Side-chain swaps in a minibinder against steroid Delta-isomerase

This site on steroid Delta-isomerase from Pseudomonadota mixes exposed hydrophobic side chains with amides and positive charges, spread over strands, loops and a little helix. A binder has to cover the greasy parts while compensating the polar groups for the water it displaces. Here a 66-residue minibinder meets the site with two helices. Nothing was tested at the bench: all structures and effects on binding are computed predictions.

Target sequence: MPPPQSVEVTLPVQKQLEAYNLRDIENFMLWWAEDCQYYAFPSTLLAANATEIRARHIERFKEPNLFGKLHTRTVVGNVVVDHETVQRNFPDGAGQVDVICIYEVQNSKITKAWFKVGEPRLHQQISPLKI

Starting binder sequence: MTPEQEAELLDLIDTAAMTIANQREILRRMAGSDGEQRRFFRRELRRYQQRYRDLVALYRRLKRQQ

Predicted starting complex, target first:
Amino acid sequence: MPPPQSVEVTLPVQKQLEAYNLRDIENFMLWWAEDCQYYAFPSTLLAANATEIRARHIERFKEPNLFGKLHTRTVVGNVVVDHETVQRNFPDGAGQVDVICIYEVQNSKITKAWFKVGEPRLHQQISPLKI
Amino acid sequence: MTPEQEAELLDLIDTAAMTIANQREILRRMAGSDGEQRRFFRRELRRYQQRYRDLVALYRRLKRQQ
């Protein structure tokens, strides 16, 4: 039985998140279109194609504590909007940031993406000595 | 502890637990590889296990003070 239309649209987004969390660059890249444009919201181009997206994530995947936790997912047509908290190693230390991730999906691949990154919260700000 | 602070702390605990499980899987995929990268990731796993314990201890302390 073919999957529901919403599952077809969300599958690339879910699969790339799973691969991201495992630093699995080969499986991660399966879900991005060759000419995908990758933006910082609303219009700053960060990567113009799959090759540049791969290069960015090879560097990101070196972070041992990298983890994107999905909170909510909304689908409208061929657009998926995820709210995630992403753990990162910021210049000032390890921490977390909330991100709104917007994906345009066509033919089971992500063809455009936009990321609105919130304010980082450093883990040292919630240590036992600070709360 | 406000309900908002409690929800945030529980979310941090859950995120740390998920991160630990994920890093264990990454290390399993490195099995048979003996290198600096594997040692670095193992050290970070131990750091996150400690973070988890610290967050749980904090949560328990704050609940006792209510």

The binder's first helix runs past target Arg121, Lys69, Gln87, Phe67 and Leu22, while its second lies against target loop residues Pro64, Asn65 and His123. Every swap is in the binder, and each step builds on the best design so far, initially the starting sequence.

Step 1 swaps Glu8 to Ile and Tyr48 to Gly, and the modeled complex suggests looser binding. Glu8, on the first helix, forms a salt bridge with target Arg121. Tyr48, on the second, hydrogen-bonds to target Asn65 and rests against Gln87 and His123. The variant cannot be placed reliably. Lost charge pairing or glycine's tendency to loosen helices could be responsible.

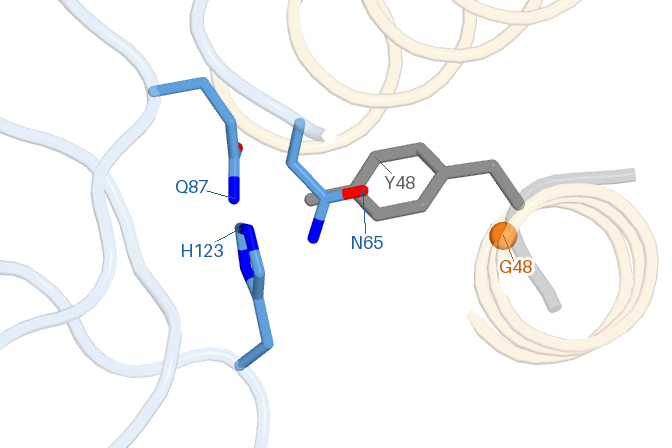
Tyr48 to Gly near target Asn65, Gln87 and His123, with the old side chain in gray, the new residue in orange and target residues in blue. Here and below, any dashes link polar atoms that lie close in one sampled model; the text follows the consensus of the predictions, so the two can differ.

With Thr19 to Ala in place at step 2, predicted binding is weaker than for the starting design. Thr19, midway along the first helix, hydrogen-bonds to target Gln87. Alanine has no hydroxyl to do this, which may matter here, though no dependable pose emerges to confirm it.

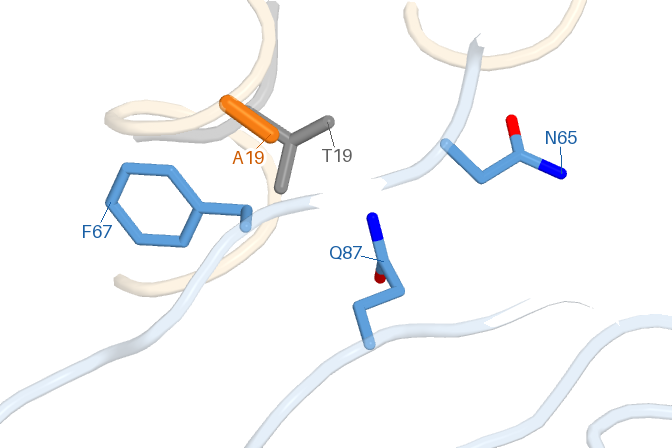
Thr19 to Ala beside target Asn65, Phe67 and Gln87.

Following Thr19 to Ala and Phe40 to Ala in step 3, the complex shows improved binding in the model. Ala19 trades the bond to target Gln87 for packing against Phe67. On the second helix, Ala40 only grazes target Pro64, which the phenylalanine covered, and binder Phe41 and Glu44 gain contact with target Arg23 and Asn65, respectively. Since Ala19 alone does worse, the benefit points to Ala40, perhaps because removing the ring lets the helix settle differently. Both swaps carry forward.

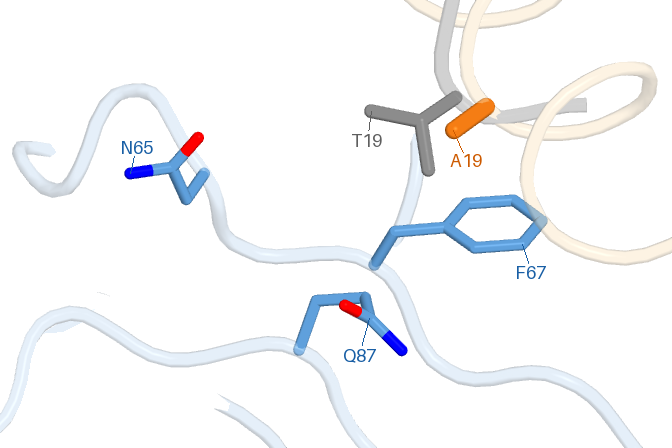
Thr19 to Ala with target Asn65, Phe67 and Gln87.

Step 4 changes Asp11 to Gln and Arg51 to Phe, and the predicted grip is far looser than before. Asp11 pairs with target Lys69, and Arg51 lies against target His123. Both swaps remove a charge, but without a trustworthy pose or separate variants, their shares of the loss are unknown.

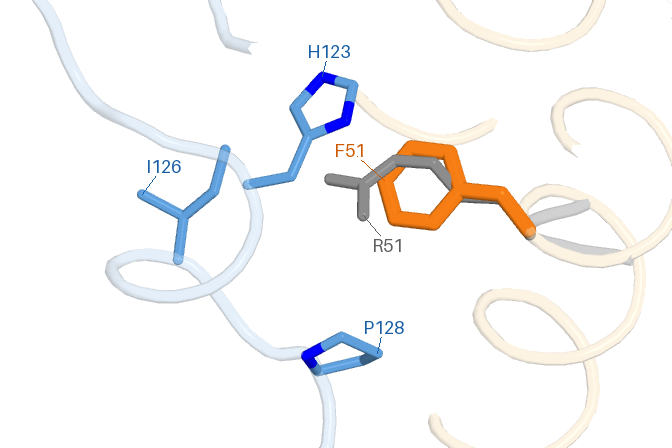
Arg51 to Phe, laid onto the earlier design's pose, near target His123, Ile126 and Pro128.

Step 5 takes Leu12 to Pro, which modeling suggests greatly loosens binding. Leu12 only brushes target Gln96, so there is little contact to lose, yet the variant finds no convincing placement. Proline lacks the backbone NH that a helix uses for hydrogen bonding, and probably distorts the first helix.

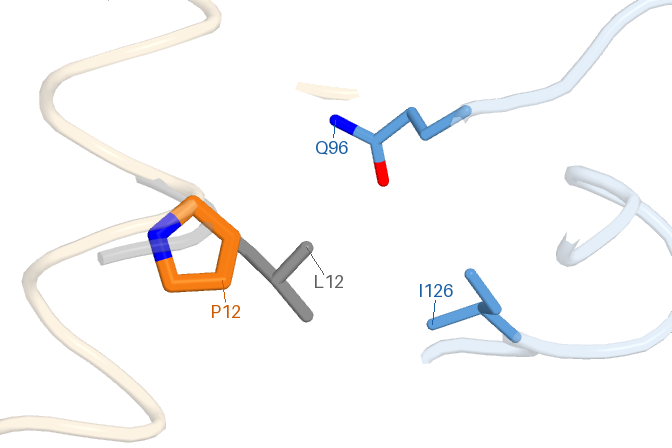
Leu12 to Pro near target Gln96 and Ile126.

With Ile26 to Trp and Glu44 to Asn in step 6, computed binding is much weaker than for the best design so far. Ile26 fits against target Leu22 and Arg23, and Glu44 against target Pro64 and Asn65. Tryptophan may be too bulky or asparagine too short, but the new contacts cannot be established.

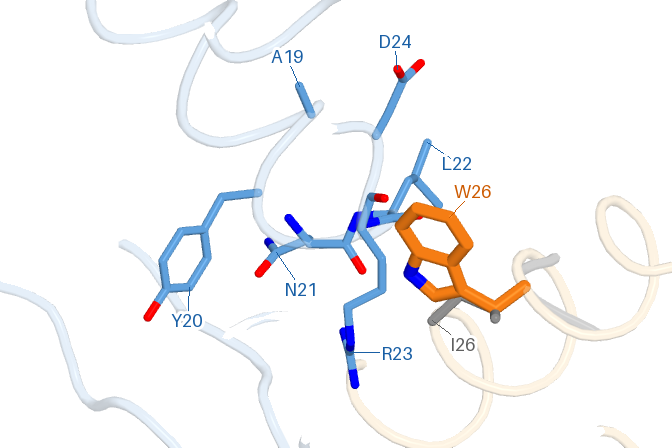
Ile26 to Trp, overlaid on the earlier design's pose, beside target Asn21, Leu22 and Arg23.

Following Ala19 to Leu and Arg29 to Ala in step 7, predicted binding is severely impaired. Ala19 touches target Phe67, and Arg29 leans on target Leu22, a reminder that charged side chains also supply packing surface. The variant's pose is uncertain, and a paired swap cannot show that position 19 must stay small.

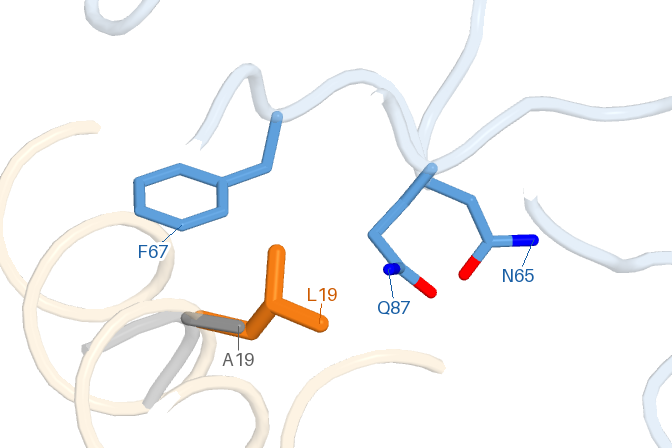
Ala19 to Leu, laid onto the earlier design's pose, among target Asn65, Phe67 and Gln87.

Step 8 swaps Ala19 to Gly and Asn22 to Ser, and the expected grip is much looser. Asn22 hydrogen-bonds to the backbone of target Asn21 and, like Ala19, contacts target Phe67. No reliable pose results. Serine may fall short of that backbone, while glycine gives up both a methyl group and some helix stability.

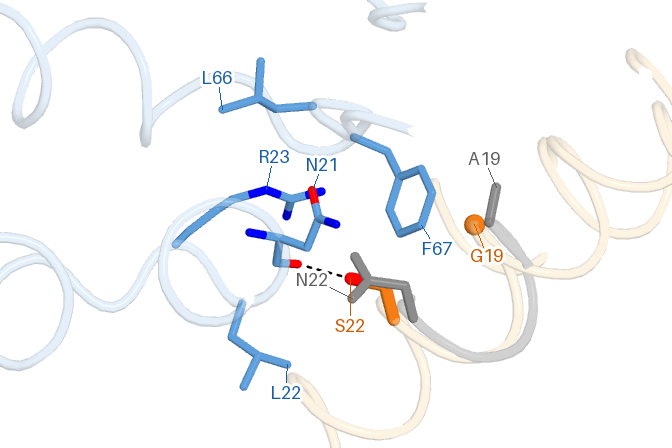
Asn22 to Ser and Ala19 to Gly near target Asn21, Leu22 and Phe67.

For step 9, Asp11 to Met with Tyr48 to Glu, the model suggests far looser binding. Methionine cannot replace the salt bridge from Asp11 to target Lys69, and glutamate may not reproduce the tyrosine's hydrogen bond to the backbone of target Asn65. Either could contribute, but the binder's position is unresolved.

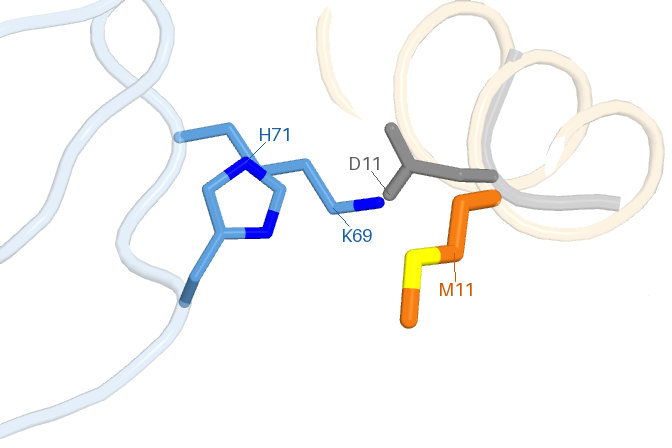
Asp11 to Met, overlaid on the earlier design's pose, near target Lys69 and His71.

With Leu12 to Asp and Ala19 to Ser in step 10, predicted binding is much stronger. Where leucine hardly reached target Gln96, Asp12 hydrogen-bonds to it and forms a salt bridge with target Arg121. Ser19 keeps alanine's contact with target Phe67 and adds a hydrogen bond to Gln87. Binder Tyr48 also gains contacts with target Gln87 and His123. Both new side chains find polar partners, which plausibly explains the gain, and both carry forward.

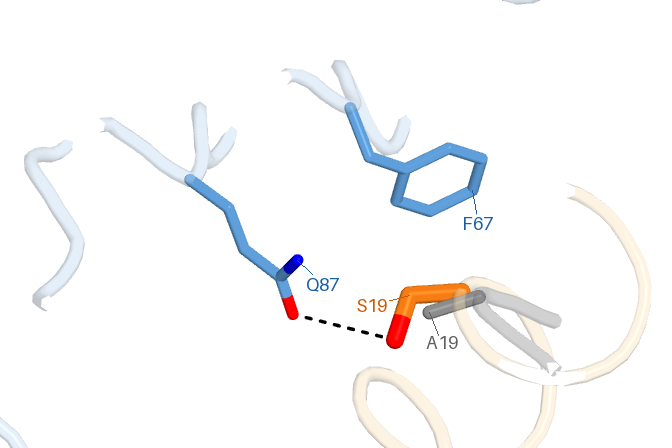
Ala19 to Ser beside target Phe67 and Gln87.

Following Asp12 to Gln and Ser19 to Thr in step 11, the modeled complex shows greatly impaired binding. Gln12 rests on target Ile126 instead of bonding to Gln96 and Arg121. Thr19 keeps the hydrogen bond to target Gln87 but loses the packing on Phe67, and binder Glu44 lets go of target Asn65. Even chemically modest swaps can change several contacts.

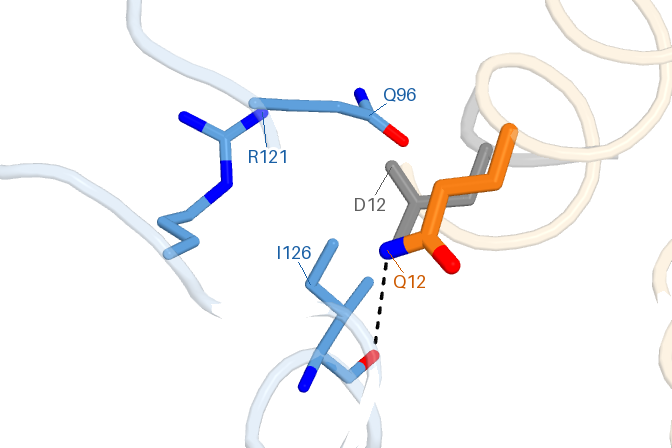
Asp12 to Gln with target Gln96, Arg121 and Ile126.

In step 12, the Asp14 to Arg variant's predicted grip is far looser than before. Asp14, about a helical turn from Asp11, shares target Lys69 with it as a salt-bridge partner. The variant has no well-defined pose, but replacing attraction with repulsion beside that lysine is a likely cause.

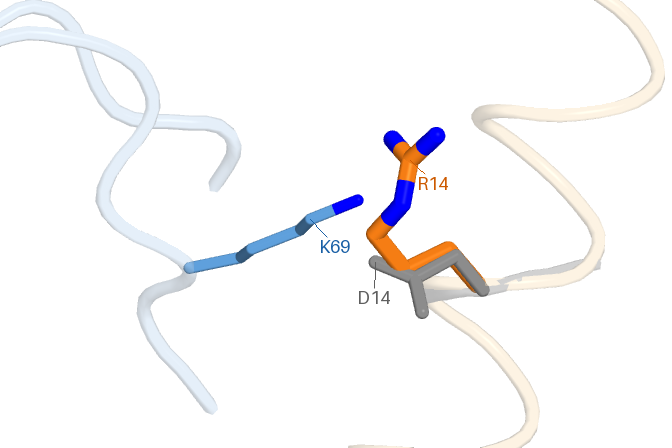
Asp14 to Arg, laid onto the earlier design's pose, beside target Lys69.

Step 13 swaps Asp12 to Asn and Ser19 to Met, and the modeled complex suggests little change in binding. Asn12 loses the bonds to target Gln96 and Arg121. Met19 gives up serine's hydrogen bond but spreads across target Asn65, Phe67 and Gln87, and binder Arg29 gains a salt bridge with target Asp24. Gains and losses may cancel, and neither swap is kept.

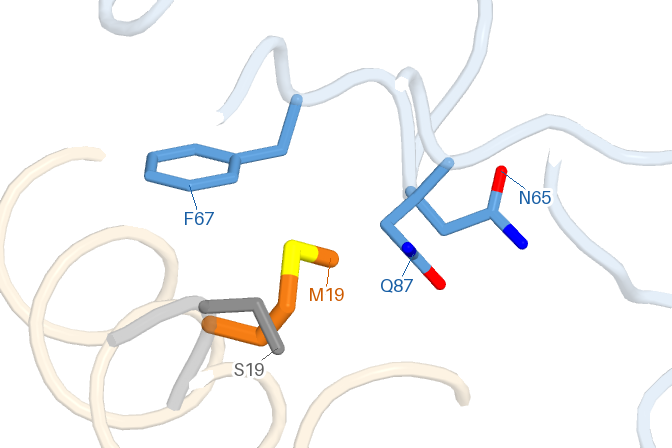
Ser19 to Met among target Asn65, Phe67 and Gln87.

With Tyr48 to Thr in place at step 14, computed binding is stronger than for the best design so far. Tyrosine contacts target Asn65, Gln87 and His123, hydrogen-bonding to the histidine, whereas threonine merely skims Asn65. Binder Phe41 regains target Arg23, but binder Gln23 and Glu44 lose hydrogen bonds. The contacts do not readily explain the improvement. Thr48 carries forward.

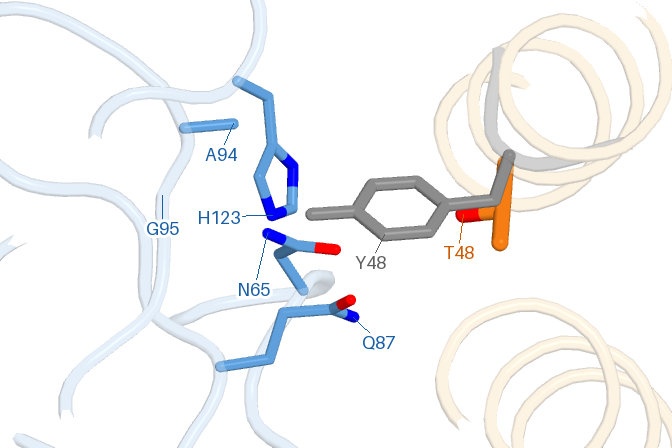
Tyr48 to Thr near target Asn65, Gln87 and His123.

Following Asp12 to Thr in step 15, predicted binding is impaired. Threonine scarcely reaches target Gln96 and Ile126, and aspartate's bonds to target Gln96 and Arg121 disappear. Binder Gln23 and Glu44 make new polar contacts, apparently without covering the loss. This single swap supports a role for the carboxylate.

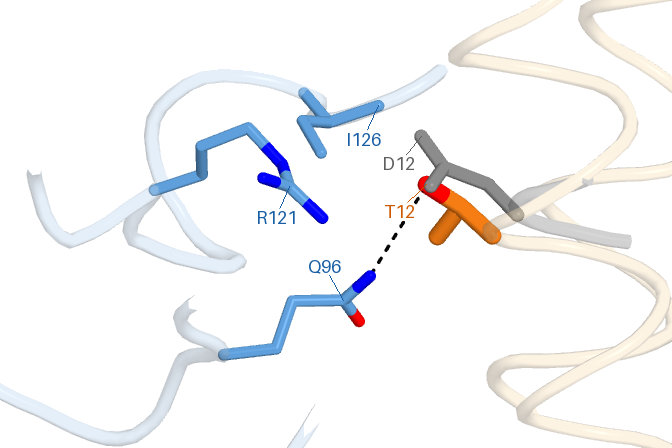
Asp12 to Thr with target Gln96, Arg121 and Ile126.

Step 16 changes Thr15 to Asp and Arg51 to Ser, and the modeled grip is much looser. Thr15 both hydrogen-bonds to and nestles against target Lys69. Asp15 instead forms a salt bridge there and contacts target Gln87, while Ser51 loses arginine's hydrogen bond and packing with target His123. The binder shifts, parting Asp12 from target Gln96 and Ser19 from target Phe67. An added salt bridge need not improve the interface as a whole.

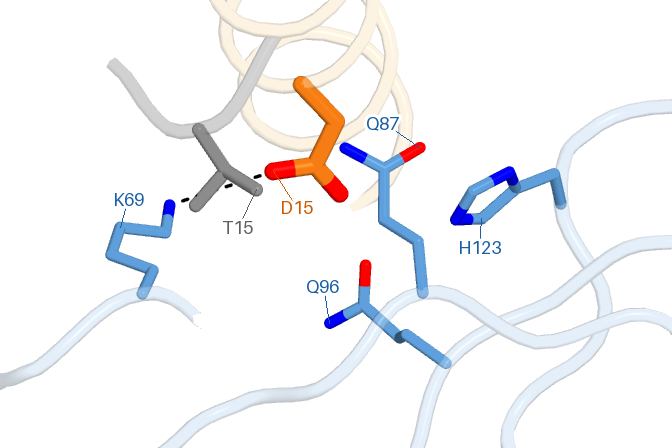
Thr15 to Asp near target Lys69, Gln87, Gln96 and His123.

For step 17, Ser19 to Phe with Ala40 to Leu, the model suggests essentially unchanged binding. Phe19 lies against target Asn65 and Phe67, perhaps making up in packing for the lost hydrogen bond to Gln87. Leu40 makes no lasting contact, where alanine only grazed target Pro64. Neither swap is kept.

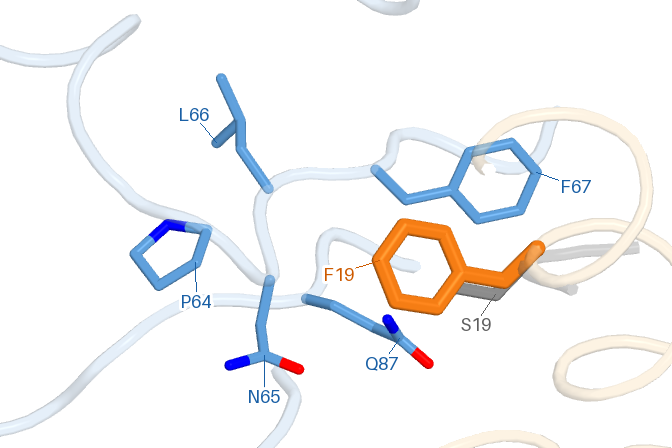
Ser19 to Phe beside target Asn65, Phe67 and Gln87.

With Asp12 to Glu and Asn22 to Val in step 18, binding is expected to be far weaker. Glu12 keeps the charge but neither bond to target Gln96 and Arg121, suggesting that length matters too. Val22 still touches target Phe67, but its side chain cannot hydrogen-bond to the backbone of target Asn21. The binder shifts, and either swap could be responsible.

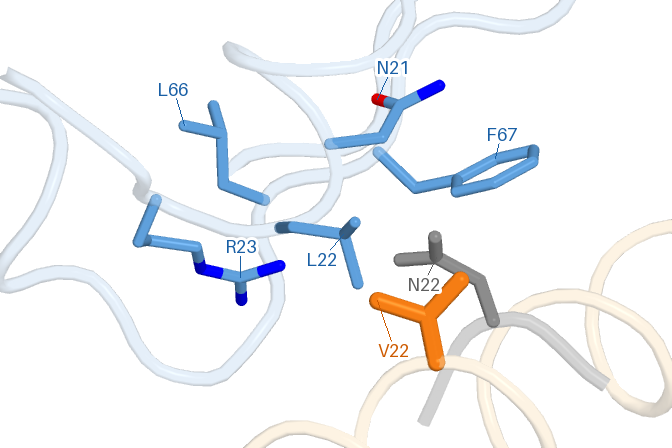
Asn22 to Val near target Asn21, Leu22 and Phe67.

Following Asp12 to Ala in step 19, the computed complex shows sharply impaired binding. Alanine holds no stable contact, leaving target Gln96 and Arg121 without the carboxylate. Binder Glu8 also loses target Arg121, and Ser19 loses target Phe67, so Asp12 may help seat a longer stretch of helix.

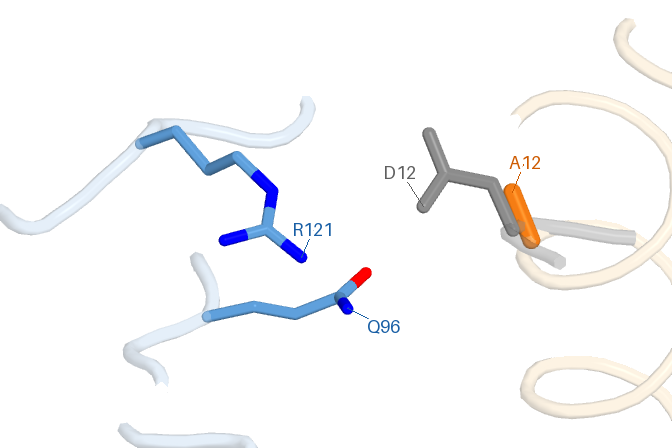
Asp12 to Ala beside target Gln96 and Arg121.

The best design overall comes from step 14, and its predicted binding is far better than that of the start. It differs by Leu12 to Asp, Thr19 to Ser, Phe40 to Ala and Tyr48 to Thr.

Final binder sequence: MTPEQEAELLDDIDTAAMSIANQREILRRMAGSDGEQRRAFRRELRRTQQRYRDLVALYRRLKRQQ

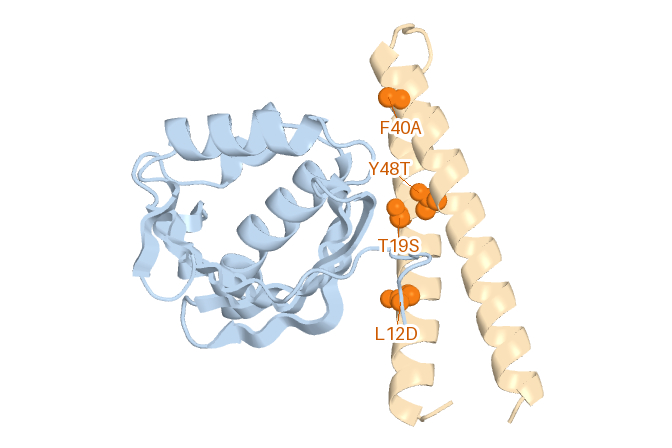
The whole final complex, with the target in pale blue, the binder in pale orange and side chains that differ from the start as orange spheres.

For this target, the predictions favor a first helix that begins with an acidic face. Binder Asp11 and Asp14 pair with target Lys69, supported by binder Thr15, while Asp12 joins target Gln96 and Arg121. Aspartate is the best-supported choice at 12, and asparagine holds level only as tested alongside Met19. Farther along, binder Met18 and position 19 cover target Phe67. Position 19 can offer serine's small hydroxyl or, in the pairs tried, the broader packing of methionine or phenylalanine. Binder Asn22 supplies an amide to the backbone of target Asn21, and binder Glu25, Ile26 and Arg29 surround target Leu22.

On the second helix, the predictions favor small residues over the original aromatics at 40 and 48. Binder Phe41 and Glu44 then cover target Pro64, and binder Arg51 holds target His123. The clearest things to avoid are proline in the first helix, a positive charge at 14 and removal of the carboxylate at 12 without compensation. Replacing binder Asp11, Thr15, Asn22, Ile26, Arg29, Glu44 or Arg51 also accompanies much weaker predicted binding, although that evidence comes entirely from paired swaps.